The binder covers a surface where an acidic stretch of helix lies beside partly hydrophobic strands and a lysine-bearing loop. This surface belongs to a DUF4286 family protein from Paludibacter, and the binder is an antibody Fv. All structures and binding outcomes here come from computation, not measurement.

Target: MYIYNTTFCLEDSALDDWKSWLDEQYIPMMTADGSFTDVRIFRVLAENAGDSFSISVQFSVEALVNVQRWQKEKEQQMALDITRRFGTKVLYFSTVLEVLV

Starting design: VH: QVQLVQSGAEVKKPGASVKVSCKASGYTISDYSTHWVRQAPGQRLEWMGDISKFKNFAGYNQKFKGRVTITRDTSASTAYMELSSLRSEDTAVYYCARRKNSAFDSWGQGTLVTVSS VL: DIVMTQSPLSLPVTPGEPASISCRSRQSLLRSNGNTYLAWYLQKPGQSPQLLIYKASNRFSGVPDRFSGSGSGTDFTLKISRVEAEDVGVYYCFQDLGAPLTFGGGTKLEIK

Here is the predicted structure of the unmutated complex.
């Protein structure tokens, strides 16, 4: 069992539009074929947040091959869509976590 | 004490490129995004793009369609804007600016770029 | 693009009198955190722009208190309670909500 984590770094002015994108486009896209399930959303607590902050969006995934397929087939288009919609106000990075307990 | 100092005026022919520098002092340049704004004679201010404080990520106004490149050299405390395939309508004053509190609180002195045949 | 529209285009004022400049955005600049992403700049003749007001109503450091900004949503006003000769120039409103970031067309304030 794995967690696919994506951390979004947001400027505060982009939050409302990002929430709309998250709910209307990102989550539906990630969960469409059943590979990614059980979305959990966290605010990342960090020093020097200022006028920006980070949000972790996590999905459960059964196999690493599903993450690899997502990254190969979908991620580049998503990155272009984020840049087109938000410019530099929204950036992200992803990590894969293995569930140990 | 916050200051942005830009490179000097340039005269270019159509089809050439120009690279304008913007040296920051009084603050750490990577703590803020640096933006580029131009103003053609008698026209409004026009945003061209920025380089983010996050990971040297640049964003652009799509009007320029890949002709503009914005970079930063943190060790030199300097941002750069390069505009390629110059046209006569690119004749303008080019400004760099620091973004803070969702506004441009410090501006460079401007760099006149003249494009003439 | 978020279109920003200013009025008037030109504003002749007698020194000592008030002035009022309007700005309208095609969409709301107010967000759920209570911030309004609107700024005002003055560009004096031959100079770079200088920040007057950020987040709709906050005076930037060193800006005289005769300048005030108001409004929310789509309608914004910059007021000068008592115009002085040094206030001559072009005033721009600016939105910092969505890329491309956009300026209004400007209002030229001049002494008559």

Numbering is sequential along each chain. Binder residues are marked VH or VL, and unmarked residues belong to the target. Each mutant is made from, and compared with, the best design so far.

Together, VH D50->G, VH S52->P and VL D96->Y may render the binder far less potent than the starting design, as predicted. Originally, VH D50 hydrogen-bonds to T88, VH S52 rests against it, and VL D96 forms a salt bridge with K89. The mutant has no reliable placement, plausibly because both chains lose their hold on this loop.

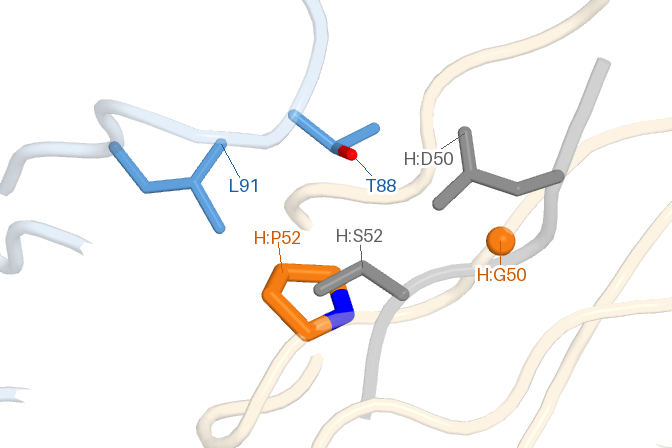
VH S52->P and VH D50->G near T88 and L91, with old side chains gray, new ones orange and target residues blue. Dashes in these pictures mark polar contacts in a single prediction; a bond that most other predictions lack is treated as absent in the text.

According to the structural model, VH F54->K greatly decreases binding. The phenylalanine, in CDR-H2, lies against L91, whereas the lysine mutant cannot be placed with confidence. A charge is probably a poor partner for that hydrophobic strand residue.

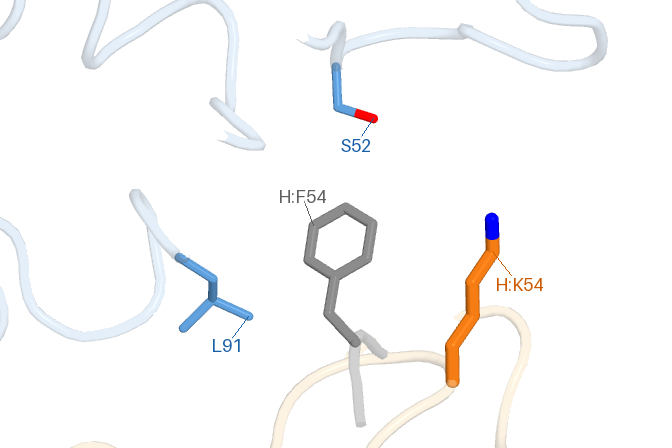
VH F54->K overlaid on the earlier pose, near target S52 and L91.

The modeled complex suggests that VH F57->A with VH R99->H tightens binding greatly. Alanine keeps the ring's contact with L91. In CDR-H3, arginine pairs with E11 but sits near the positive K89, while histidine only grazes E11. Relief of repulsion may outweigh the lost salt bridge, though neither mutation is tested alone. Both are carried forward.

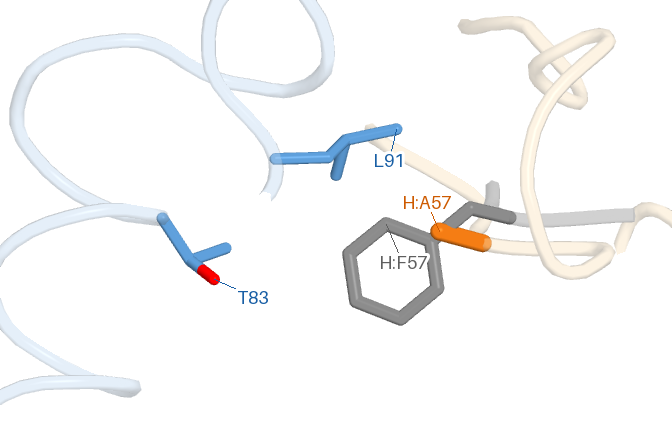
VH F57->A near T83 and L91.

On this new background, VH F54->K is again predicted to weaken binding sharply. The ring now contacts C9 as well as L91, and lysine leaves the binding position uncertain, reinforcing the inference that this spot needs a nonpolar side chain.

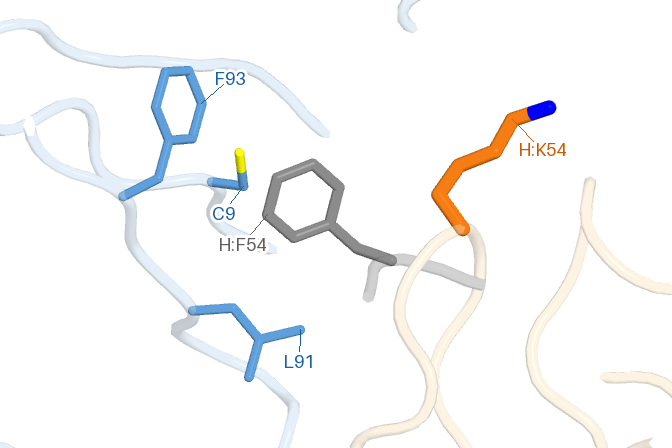
VH F54->K overlaid on the earlier pose, near C9, L91 and F93.

With VH F54->L, VL Y37->E and VL D96->E, the interaction is expected to suffer badly. No dependable arrangement emerges. Leucine offers C9 and L91 less surface, a longer acid may fit K89 poorly, and replacing the tyrosine that hydrogen-bonds to D12 with glutamate could bring like charges together.

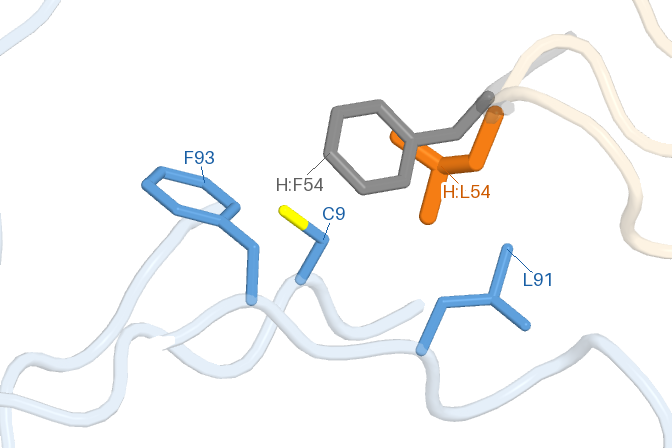
VH F54->L overlaid on the earlier pose, beside C9, L91 and F93.

VH S102->I, the prediction indicates, may make the binder far less potent. This CDR-H3 serine only brushes D12 and D51, and isoleucine gains a backbone hydrogen bond to D51. The contacts do not explain the loss, although a bulky hydrophobe may be unwelcome between acids.

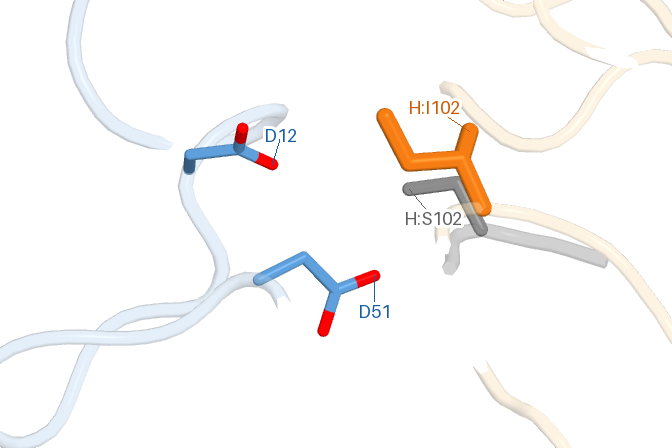
VH S102->I near D12 and D51.

In the structural model, VH D50->T with VH S52->N decreases binding steeply. Both original CDR-H2 residues fit against T88, and the mutant has no trustworthy placement. Since the replacements are also polar, polarity alone seems insufficient here.

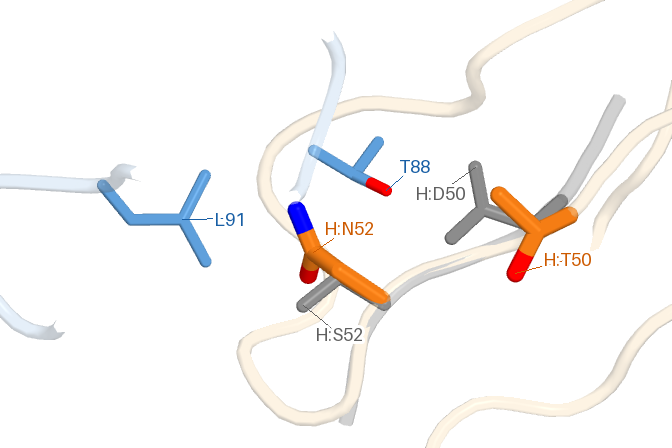
VH S52->N and VH D50->T near T88 and L91.

Modeling suggests that VH G59->S, VL S32->N and VL L97->M together loosen binding greatly. The new serine skims G87 and T88, and asparagine preserves the hydrogen bonds to D16. Methionine gives up leucine's packing against S13, a possible cost, although VL R31 gains a hydrogen bond to that residue's backbone. These modest changes hardly explain so large a drop.

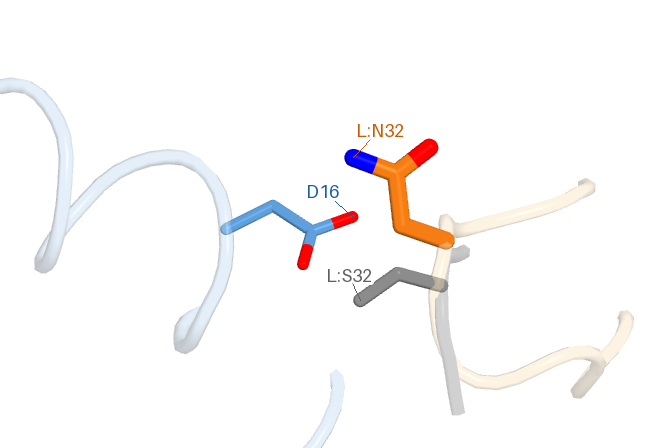
VL S32->N beside D16.

In the computational screen, VH S102->D, VL S32->N and VL K55->Y are predicted to weaken binding severely. The new contacts are uncertain, but the mutations remove the salt bridge from VL K55 to D12 and add an acid near D12 and D51. Both changes probably suit this negative patch poorly.

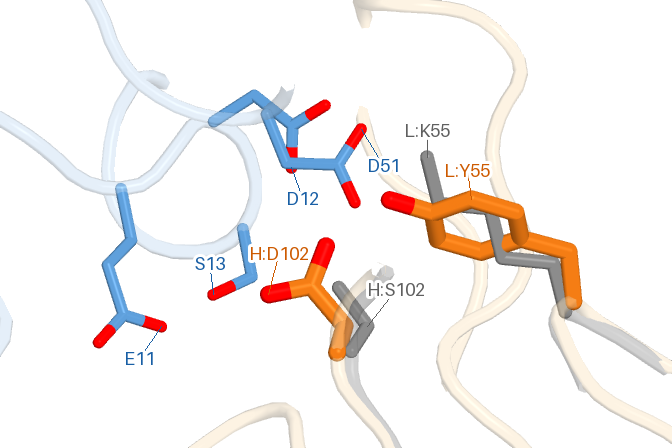
VH S102->D and VL K55->Y overlaid on the earlier pose, near E11, D12, S13 and D51.

The interaction between the target and the VH F54->L, VL Y37->M, VL L97->Q mutant is predicted to suffer heavily. The original residues cover C9 and L91 on the strands and D12 and S13 on the helix. Disturbing both patches may be why no convincing complex emerges.

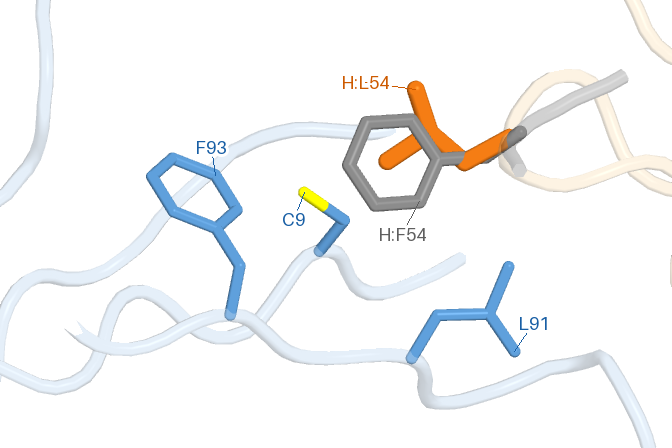
VH F54->L near C9, L91 and F93.

VH S52->D may leave the binder's predicted potency far below that of the best design so far. Serine nestles against T88, while the aspartate mutant cannot be positioned reliably. A larger, charged group may crowd the loop or repel nearby VH D50.

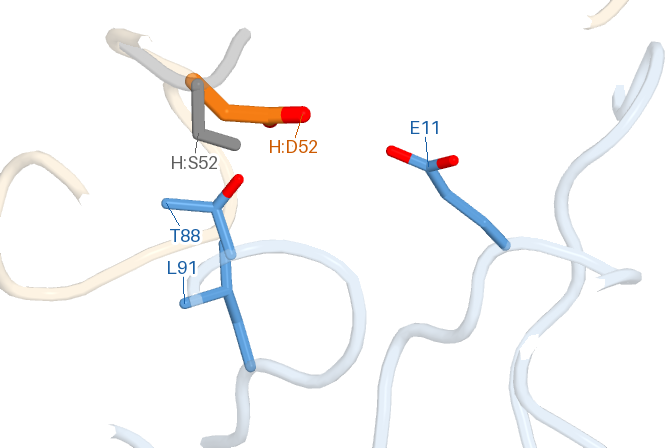
VH S52->D overlaid on the earlier pose, near E11, T88 and L91.

According to the model, VH K55->F, VL A56->G and VL F60->A increase binding. Lysine's hydrogen bond to the Y92 backbone gives way to a ring lying against L91 and F93, and VL R31 gains a salt bridge with D17. Neither CDR-L2 position contacts the target steadily, before or after, so added hydrophobic packing is a plausible cause, though not an isolated one. All three mutations are kept.

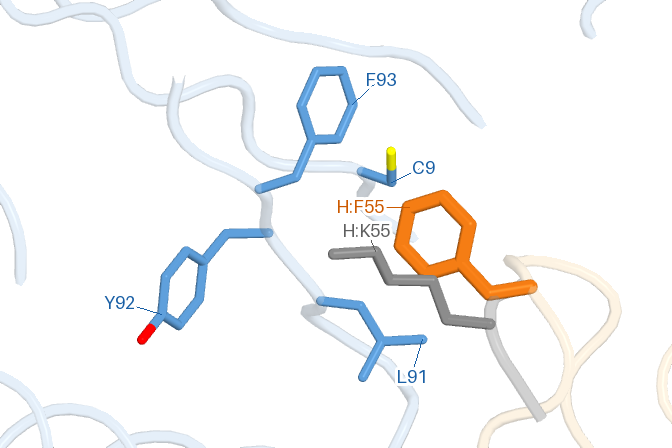
VH K55->F near C9, L91, Y92 and F93.

The modeled complex suggests that VL P100->E tightens binding. Neither proline nor glutamate makes lasting contact with the target, but neighboring VL A99 now rests against F86. The benefit may therefore be indirect, with CDR-L3 settling differently once freed of proline's constraint. This mutation is also kept.

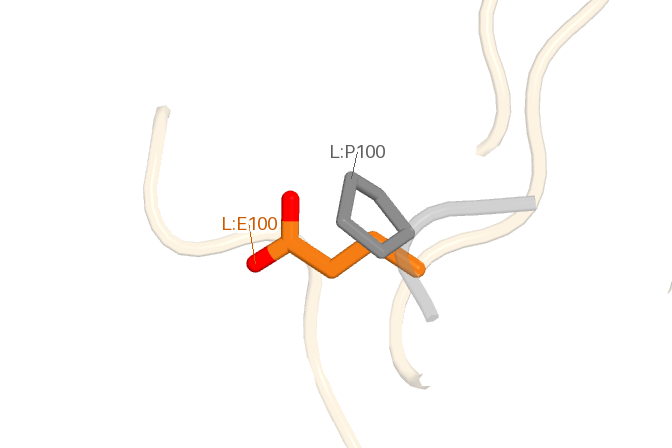
VL P100->E, with no target residue close enough to draw.

VH S33->I, VH F55->Y and VL Y37->R are computed to weaken binding greatly. Isoleucine meets E11 more fully than serine does, and arginine replaces a hydrogen bond to D12 with a salt bridge. However, tyrosine only grazes the strand patch where phenylalanine now covers C9, L91, Y92 and F93, and VH D50 and VH S52 lose their packing against T88. New charge pairs apparently cannot make up for a poorer fit.

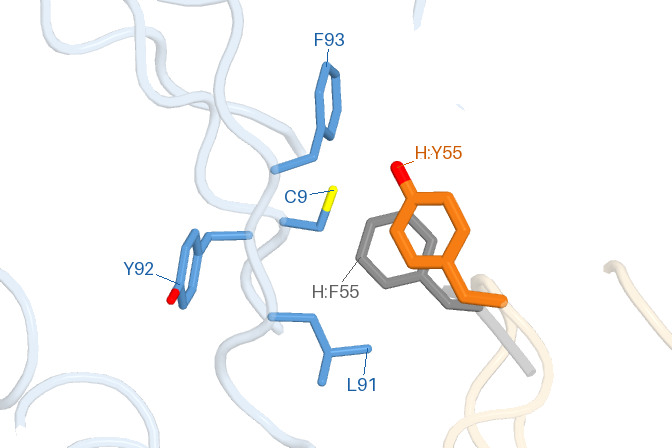
VH F55->Y near C9, L91, Y92 and F93.

With VH D50->H, VH K53->N and VL A99->W, the predicted interaction suffers greatly. Histidine still hydrogen-bonds to T88, and tryptophan extends alanine's F86 contact to G87. But asparagine loses lysine's hydrogen bond to target S52, packing around T88 is lost, and VH F54 parts from L10 and E11. The added contacts seem not to repay a loosened CDR-H2.

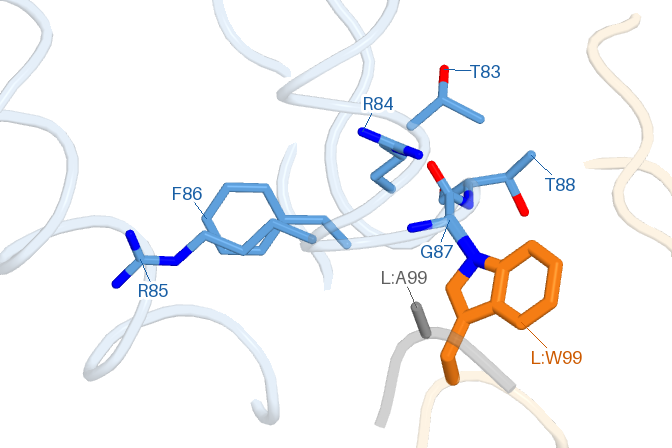
VL A99->W beside the target stretch from T83 to T88.

VH N101->R with VL L97->W is expected to render the binder less potent. Arginine loses asparagine's backbone hydrogen bond to D51, and tryptophan only brushes S13, where leucine fits snugly. The salt bridge from VL R31 to D17 also goes, and new hydrogen bonds to S13 and K89 appear not to compensate.

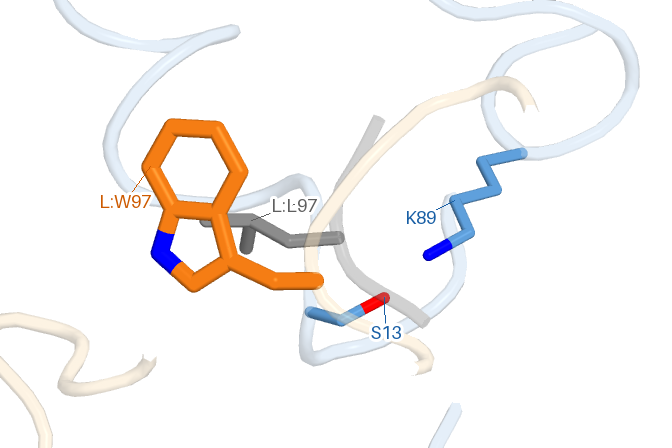
VL L97->W near S13 and K89.

According to the structural model, VL S32->L with VL L97->I leaves binding about the same. In CDR-L1, leucine keeps the backbone hydrogen bond to D16 and trades serine's side-chain bond for packing. Isoleucine touches S13 more lightly, while VL D96 gains a backbone hydrogen bond to it. Gains and losses may cancel, and neither mutation is retained.

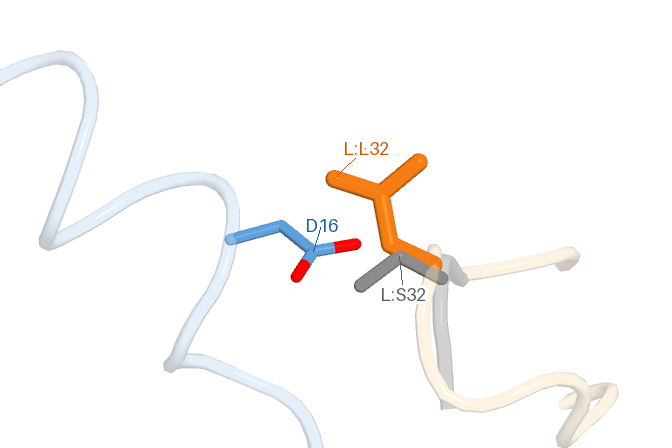
VL S32->L beside D16.

The modeled complex suggests that VH G59->P, VL Y37->W and VL L101->Y loosen binding sharply. Proline and tyrosine turn glancing contacts into packing against T88 and K89, respectively. However, tryptophan covers D12 without the old hydrogen bond, and VL D96 loses its salt bridge to K89. Extra bulk may be displacing more useful polar contacts.

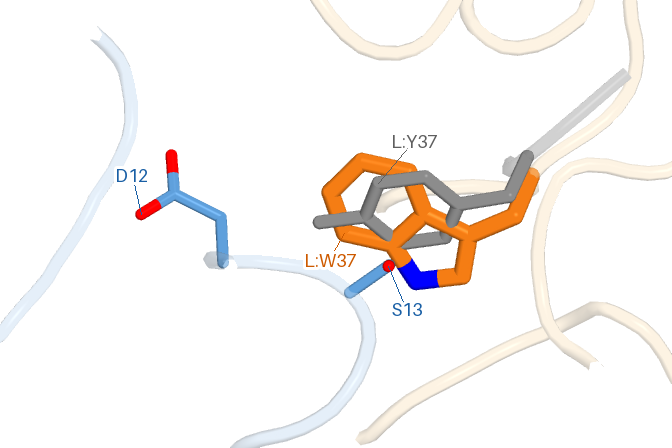
VL Y37->W near D12 and S13.

The best design overall carries VH K55->F, VH F57->A, VH R99->H, VL A56->G, VL F60->A and VL P100->E. It is predicted to bind far better than the starting design, with a confidently modeled interface.

Final design: VH: QVQLVQSGAEVKKPGASVKVSCKASGYTISDYSTHWVRQAPGQRLEWMGDISKFFNAAGYNQKFKGRVTITRDTSASTAYMELSSLRSEDTAVYYCARHKNSAFDSWGQGTLVTVSS VL: DIVMTQSPLSLPVTPGEPASISCRSRQSLLRSNGNTYLAWYLQKPGQSPQLLIYKGSNRASGVPDRFSGSGSGTDFTLKISRVEAEDVGVYYCFQDLGAELTFGGGTKLEIK

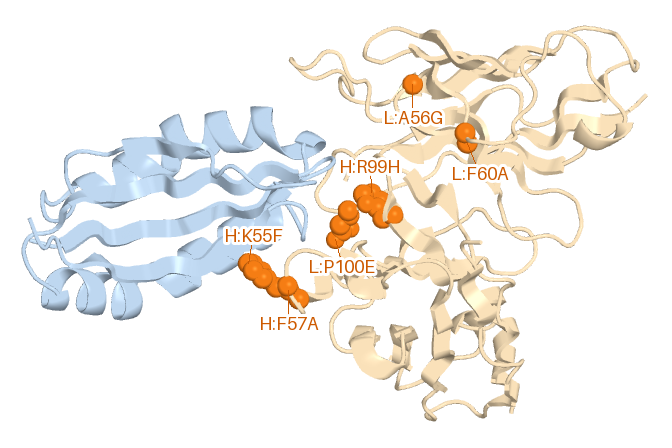
The whole final complex, with the target pale blue, the binder pale orange and side chains that differ from the start as orange spheres.

The predictions favor a binder that matches each patch of this target with its own chemistry. On the strands around C9, L91 and F93, they favor phenylalanines at VH 54 and VH 55, with alanine sufficient at VH 57. On the loop, they favor VH D50 and a small VH S52 against T88, and VL D96 paired with K89. Nearby, VL A99 reaches F86 when glutamate replaces proline at VL 100.

On the acidic side, the favored design uses positive charges and hydrogen-bond donors: VL K55 for D12 and D51, VL R31 for D17, and VL Y37 for D12. VL L97 covers S13, while VL S32 and VH N101 make backbone hydrogen bonds to D16 and D51, respectively.

Single mutations argue against lysine at VH 54, aspartate at VH 52 and isoleucine at VH 102. Combined mutations suggest, less directly, avoiding positive charge near K89, acids facing D12, and larger side chains that win new contacts at the expense of the fit around T88, K89 and the hydrophobic strands.